The target was the RNA polymerase sigma factor SigI from Clostridium.

Target sequence: MKEEFLIEDKNKFIEENLGFIYKTASFICKKQLDRRNDEEFSIAIEAFNKACDNFSEEKGNFFSYAKIVMRNSLIDFFRNSKNVPILYFEEEEGMKDIDNTISLDKYDREQEQKSRLEEISIYKEKLEEFKINFYELSKSSPSHKDTREDVLNAAVLCSRNKEIMNILYETKKLPIVQIIELTGRNRKFIEKWRKYMISLIILLSSNEYIYLKSYLNIRRKE

Starting minibinder: SAEEQLKEITDKMSKLKTKLAAMIFQPVESDDELEERRKELLKDFKKLKKLFEKFIEEYGDEVDPEILEKLKKQLKEFEKLFEDDE

Backbone model:
């Protein structure tokens, strides 16, 4: 089933969908793009190509999935440039409600809400590969502020370590010994917060989860 | 109308999902804050569950059964959050 989503000629498939890519990228960028001159269009094409590589039917509808990948790639591009548009998850005057849409019209608000829900769906499906249930994850999260910060810091270190990420994704298990060496945390700490730590590592490791990452208040520029 | 109530139910379900994500990942300032978020989410869930039950009683025969089953499944997933399993 996972291998059954096949694009026999990916270049032809991308060519047939250039209109979709253009409209999606133009909507996200809030301007009319020039296919020859706008780097944003090139980034959207690369994101669509990545979506083709990473899609499985369990992630729902391909074009909905591709919209998320393109949106997140473009948001990352804008964060790296000096002319950064306002992110859909945050406002310049402070964040009180991620669903704040004062600067967006009704159609934009509805599309952003759909993107957030689709992102949660993709994340939920990914967690299940690690036998973690999204709805029960709150039971695995620490209540104490310092502990939540300690687990987050450990997850950030893990997400940046190629060996740990390879082992985690191949085996679906935390490589405890390597994590002890990397973080200095003892085995009991890592085992107690294993599910929450895995959930954070997954969240931190991919641009598929821009909305969910925004809750962590992690600055991208560092 | 059935359409208006169905939209209200789906909007509230969507809001519950985003509140759950916020509850899980947002930093806390005090040890009690996570439990307070959980209680608020439970209150919102109970209201939604009652609204859905009344909607089925009043309009259940007028709505696509696939839509009703999808909503029932989502409500069951949220109930797992509040079950006492140790």
């Amino acid at each position: 089933m996972k291998e059954e989503f096949l694009i026999e000629d990916k270049n032809k498939f991308i060519e047939e969908n250039l209109g979709f890519i253009y409209k999606t990228a133009s909507f996200i960028c809030k301007k009319q793009l020039d296919r020859r001159n706008d780097e944003e269009f090139s980034i959207a094409i690369e994101a669509f190509n990545k979506a083709c590589d990473n899609f499985s039917e369990e992630k729902g509808n391909f074009f909905s999935y591709a919209k998320i990948v393109m949106r997140n790639s473009l948001i990352d591009f804008f964060r790296n440039s000096k002319n950064v548009p306002i992110l859909y998850f945050e406002e310049e005057e402070g964040m009180k409600d991620i669903d704040n849409t004062i600067s967006l019209d009704k159609y934009d608000r509805e599309q952003e809400q759909k993107s957030r829900l689709e992102e949660i769906s993709i994340y939920k499906e990914k967690l299940e590969e690690f036998k973690i249930n999204f709805y029960e994850l709150s039971k695995s999260s620490p209540s104490h502020k310092d502990t939540r910060e300690d687990v987050l810091n450990a997850a950030v270190l893990c997400s940046r370590n190629k060996e740990i990420m390879n082992i985690l994704y191949e085996t679906k298990k935390l490589p405890i010994v390597q994590i002890i060496e990397l973080t200095g945390r003892n085995r009991k700490f890592i085992e107690k917060w294993r599910k929450y730590m895995i959930s954070l590592i997954i969240l931190l490791s991919s641009n598929e989860y821009i909305y969910l990452k925004s809750y962590l208040n992690i600055r991208r520029k560092e | 109308s059935a359409e208006e109530q169905l939209k209200e139910i789906t909007d509230k379900m969507s809001k519950l999902k985003t509140k759950l994500a916020a509850m899980i990942f947002q930093p806390v300032e005090s040890d009690d804050e996570l439990e307070e978020r959980r209680k608020e989410l439970l209150k919102d869930f109970k209201k939604l569950k009652k609204l859905f039950e009344k909607f089925i009683e009043e309009y259940g025969d007028e709505v696509d059964p696939e839509i009703l089953e999808k909503l029932k499944k989502q409500l069951k997933e949220f109930e797992k959050l509040f079950e006492d399993d140790e």

All structures and binding outcomes here were predicted by computer, not measured.

The first variant combined F25A, E77A and F78L. The binder's F25, on helix 1, nestled among target Y123, Y196, L200, L203 and L216. On helix 3, its E77 and F78 met target Y135, and E77 also formed a salt bridge with target K124. Grafting these replacements onto the starting design greatly loosened its predicted grip, so they were dropped. No reliable bound arrangement emerged. Losing the F25 ring from a hydrophobic pocket was a plausible cause, though the other replacements could have contributed.

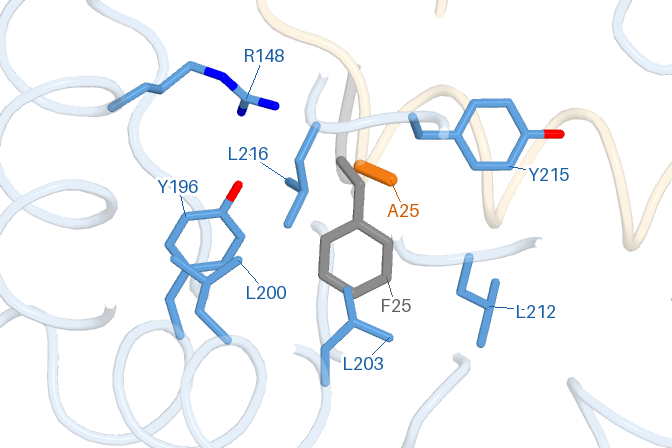
F25A laid onto the starting pose, with the old side chain gray, the new one orange, and target residues including Y196, L200 and L203 blue. Throughout, dashed lines are the polar contacts of just the one model drawn; the description keeps to bonds found in a majority of the models.

Next came E29N, D31R and K80E. In the binder's loop, E29 paired with target K145 and D31 hydrogen-bonded to target H144, while on helix 3 the K80 backbone bonded to target K139. The predicted effect was weaker binding, and the starting design remained the current lead. N29 and E80 only grazed their partners, and R31 lay against target S143. Losing these polar links probably hurt.

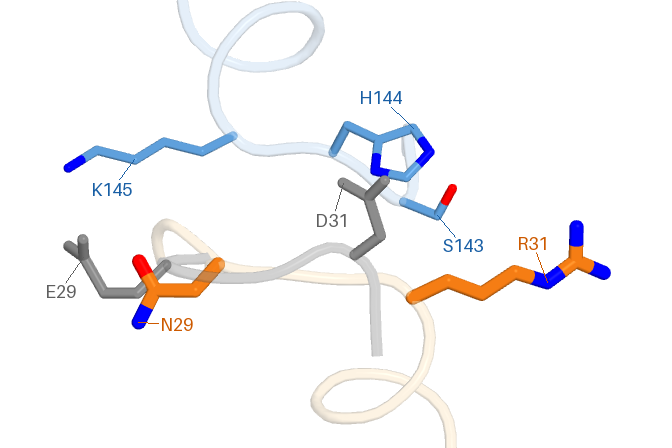
D31R and E29N beside target S143, H144 and K145.

R38H replaced a helix 2 arginine that brushed target S138 and K139. In a word, the prediction was neutral, and I can add little: the histidine found no lasting partner, and the arginine had apparently contributed little in this design. The replacement was not kept.

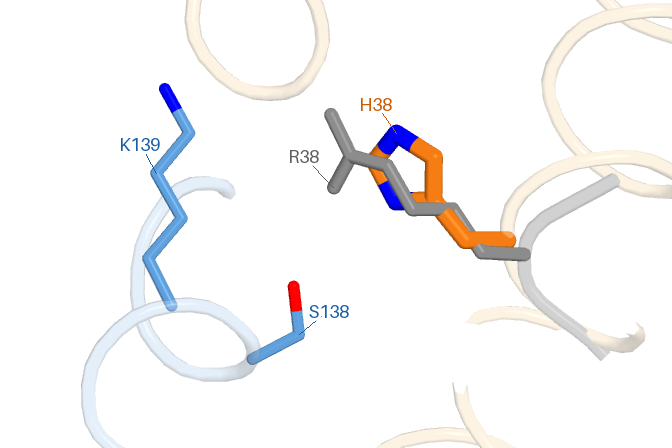
R38H near target S138 and K139.

Another variant carried K17I, D31E and I56V. Binder K17 rested on target L117, D31 bonded to target H144, and I56, on helix 2, had no regular target partner. Once these were made, the binder was expected to grip about as tightly as the current lead, which stayed. I17 met target I120, and E31 kept the H144 bond, suggesting that either acidic side chain could serve there.

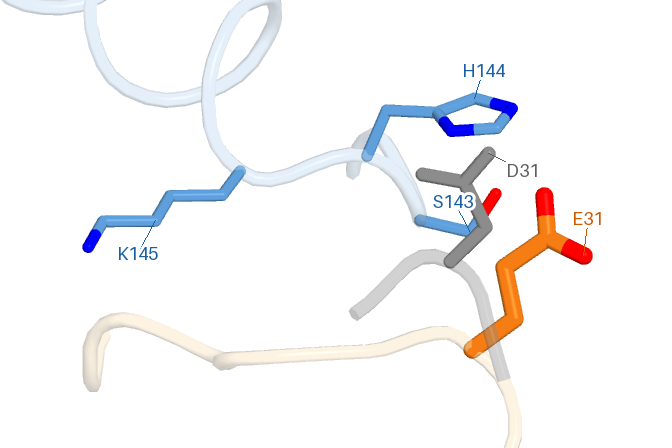
D31E with target S143, H144 and K145.

Then came T18I, E29Q and L34Y. Binder T18, on helix 1, and L34, on helix 2, only skimmed the target, while E29 had its salt bridge to target K145. Adding the trio improved the modelled grip, and this variant became the current lead. I18 now lay against target Q113, R116 and L117. Y34 pressed on target S143 and R148 and hydrogen-bonded to the backbone of target S138. The larger side chains presumably filled out the interface enough to outweigh the lost salt bridge, although no replacement was tested alone.

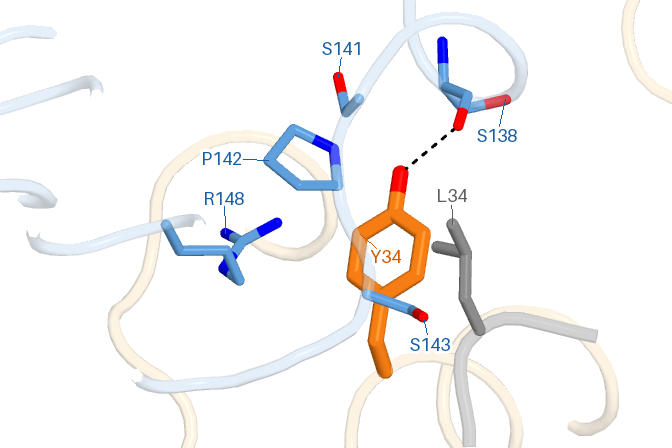
L34Y among target S138, S141, P142, S143 and R148.

L81A shortened a helix 3 leucine that made glancing contact with target Y135, S138 and K139. The computed effect was stronger binding, so it joined the current lead. The alanine settled against Y135, and its backbone bonded to S138. Target K139 traded a salt bridge with binder D84 for a bond to the backbone of binder E83. The smaller side chain probably let the helix sit closer.

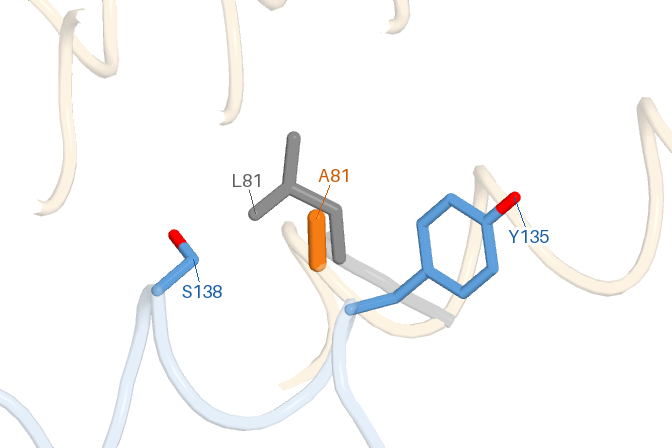
L81A beside target Y135 and S138.

The next variant combined A22R, F25Y and A81L. Binder A22 touched target Y215, F25 occupied its hydrophobic pocket, and A81 sat against target Y135 and S138. My one-word summary of the prediction was worse, and the variant was set aside. R22 gained a salt bridge to target E91, and Y25 hydrogen-bonded to target Y123 and S199, but L81 lost the alanine's close contacts. Restoring that leucine may have been enough to explain the decline, leaving the value of the new polar bonds uncertain.

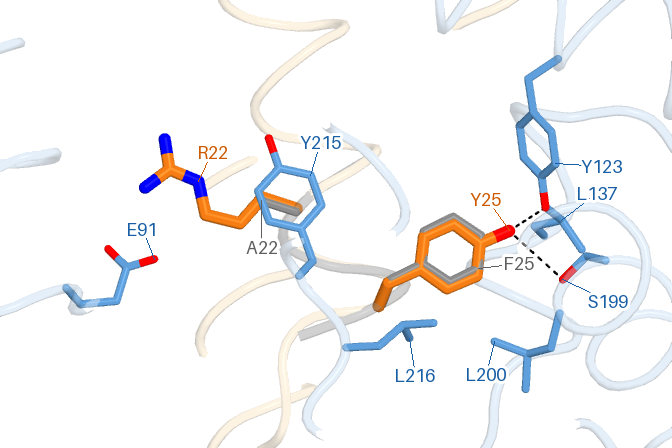
F25Y and A22R with target residues including E91, Y123, S199 and Y215.

A22S added a hydroxyl to the helix 1 alanine resting on target Y215. With it in place, the binder was predicted to hold about as tightly as the current lead, which kept its alanine. Serine preserved the Y215 contact, so either small residue seemed to fit.

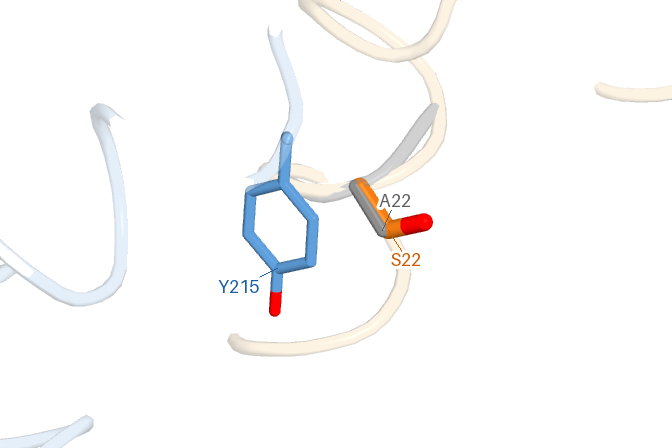
A22S next to target Y215.

I24L reshaped a helix 1 residue whose side chain met target L137 and S138 and whose backbone bonded to target R148 and Y196. Grafting it onto the current lead left the predicted grip essentially unchanged, and it was not adopted. Leucine retained those contacts and also reached target F134, apparently doing the same job with similar hydrophobic bulk.

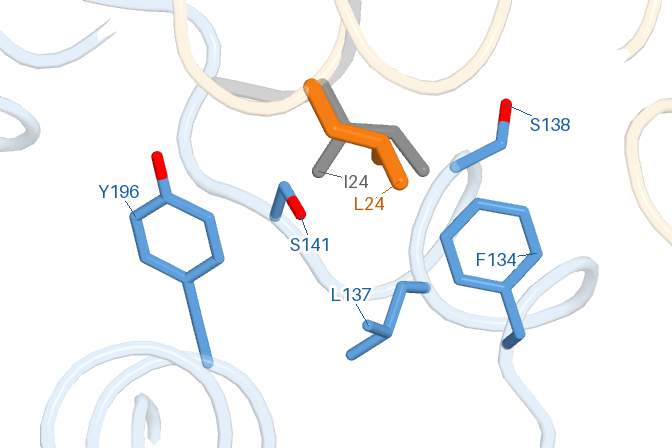
I24L among target F134, L137, S138, S141 and Y196.

P27W replaced a loop proline that leaned on target N217. The expected effect was weaker binding, so the proline stayed. Tryptophan added contacts with target K145 and E149, including a hydrogen bond to the latter, but binder V28 lost its hold on target K145 and R148. Proline restricts the backbone, and it may have kept the loop in a shape that suited its neighbours.

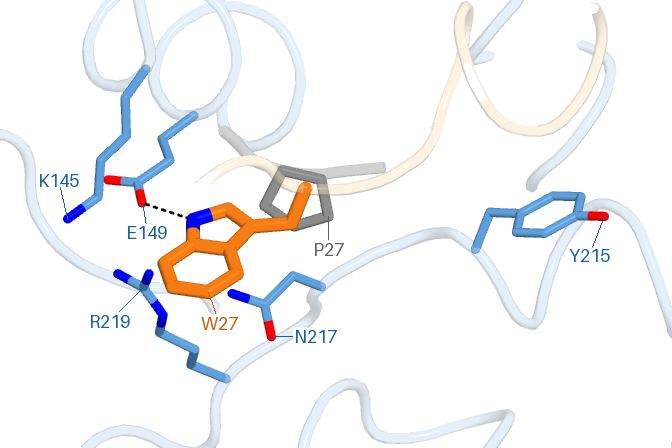
P27W with target residues including K145, E149 and N217.

A21Y, Y34S and E77H arrived together. Binder A21 touched target I120, Y34 spanned target S138, S141, S143 and R148, and E77 paired with target K124. The computed verdict, in a word, was worse, and none was kept. Y21 reached a broad patch including target Y123, F134 and L212, but S34 contacted only target S143, and H77 lacked the salt bridge. Either those losses or crowding by the new tyrosine could have been responsible.

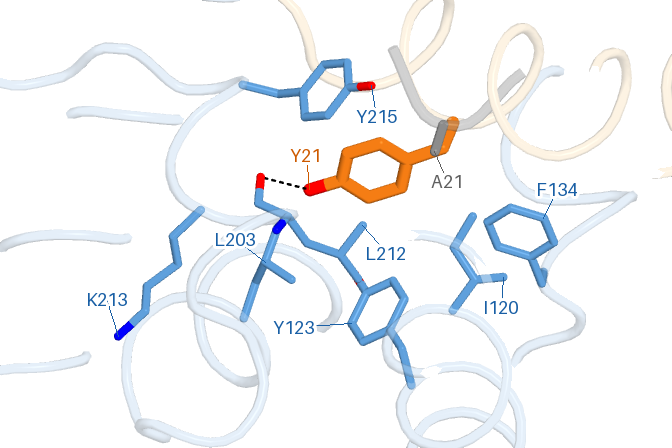
A21Y among target residues including I120, Y123, F134 and L212.

Y34F removed just the hydroxyl from the binder tyrosine that bonded to the backbone of target S138. After this replacement, the modelled grip was about as tight as that of the current lead, which retained tyrosine. The bond disappeared, but the ring still lay against target S141, S143 and R148, suggesting that its packing mattered more than the hydroxyl.

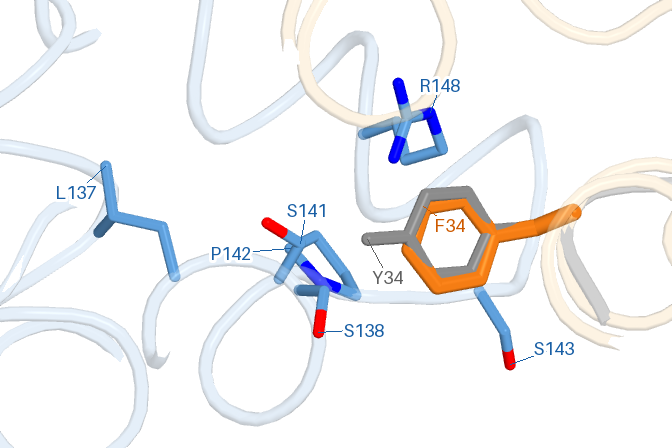
Y34F with target residues including S138, S141, S143 and R148.

Another variant joined A21L, M23A and R37F. On binder helix 1, A21 touched target I120 and M23 touched target S138, while R37, on helix 2, sat near the similarly charged target R148. Introducing them sharply loosened the predicted grip, and they were discarded. L21 met target F134 and Y215, A23 offered only a backbone bond to target R148, and F37 hardly reached the target. Binder K17, I18 and A22 each lost contacts. As with A21Y, extra bulk may have displaced helix 1, but neither variant isolated position 21.

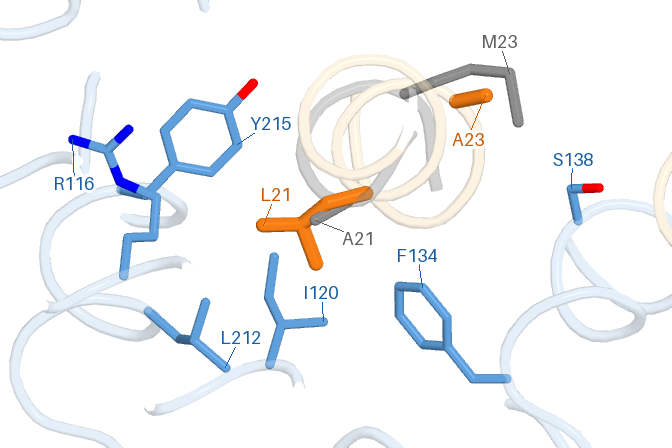
A21L and M23A with target residues including I120, F134, S138 and Y215.

Q26W changed a loop residue that touched target Y215 and bonded through its backbone to target R148. Predicted binding became neither stronger nor weaker, so glutamine remained. Tryptophan kept both interactions and added target G94 and M95, to no evident benefit. Perhaps the backbone bond, available to either residue, was what counted.

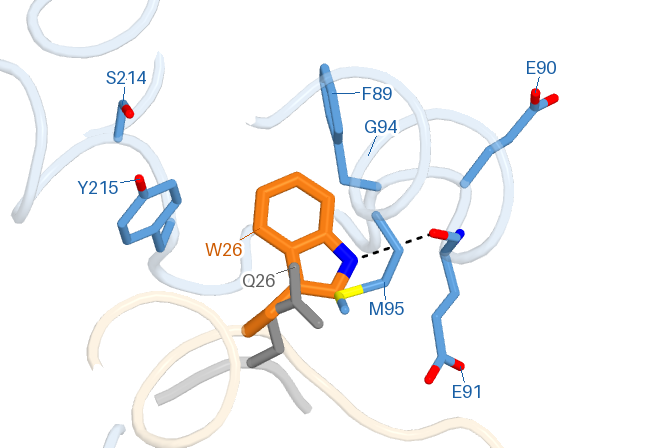
Q26W near target residues including G94, M95 and Y215.

Then came I24A, R37T and E77K. Binder I24 lay against target L137 and S138, R37 was close to target R148, and E77 paired with target K124. With these made, the binder was expected to grip more loosely than the current lead, which stood. A24 kept its partners with less hydrophobic surface, T37 had no stable contact, and K77 put a positive charge beside target K124. Binder L20 also lost target F134 and Y135. Charge repulsion and poorer packing were both plausible causes.

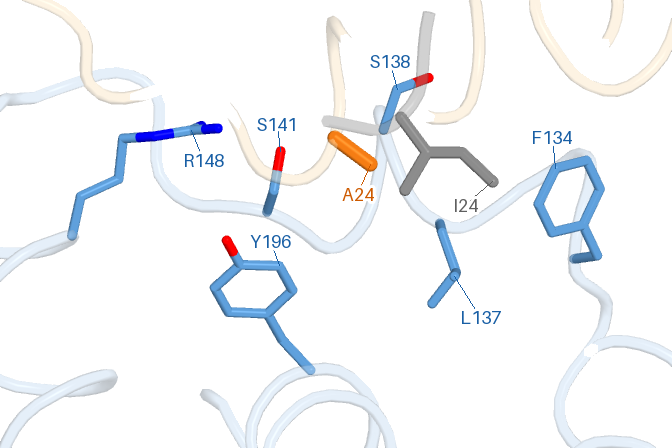
I24A with target residues including L137, S138, R148 and Y196.

The best design overall carried T18I, E29Q, L34Y and L81A. It was predicted to bind far better than the start, with a confidently modelled interface.

Final sequence: SAEEQLKEITDKMSKLKIKLAAMIFQPVQSDDEYEERRKELLKDFKKLKKLFEKFIEEYGDEVDPEILEKLKKQLKEFEKAFEDDE

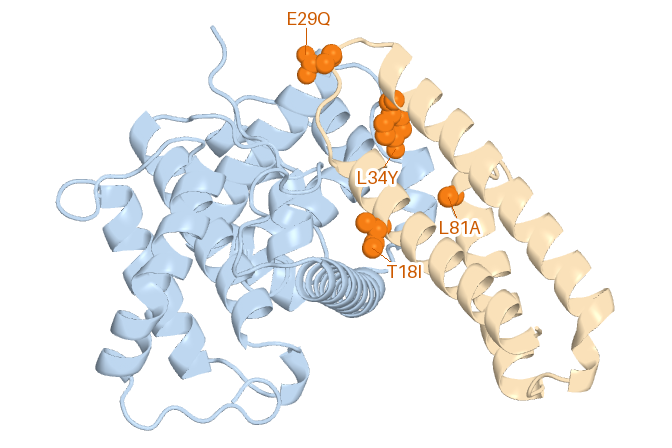
The final complex, with the target pale blue, the binder pale orange, and side chains that differ from the start as orange spheres.

So what did this target want? The predictions favored a hydrophobic face on binder helix 1, with F25 in the aromatic and leucine-rich pocket, isoleucine or leucine at 24, and small residues at 21 and 22. They favored isoleucine at 18 together with an aromatic ring at 34, proline at 27, and a loop backbone able to bond to target R148. On helix 3, they favored alanine at 81, the clearest single gain, and glutamate at 77 facing target K124. An acidic residue at 31 appeared to suit target H144.

They argued against leucine at 81 and tryptophan at 27. Less certainly, since these came in combinations, they argued against bulk at 21, alanine at 24 or 25, and positive charge at 31 or 77. Extra contacts alone did not ensure better predicted binding, especially when neighbouring residues lost theirs.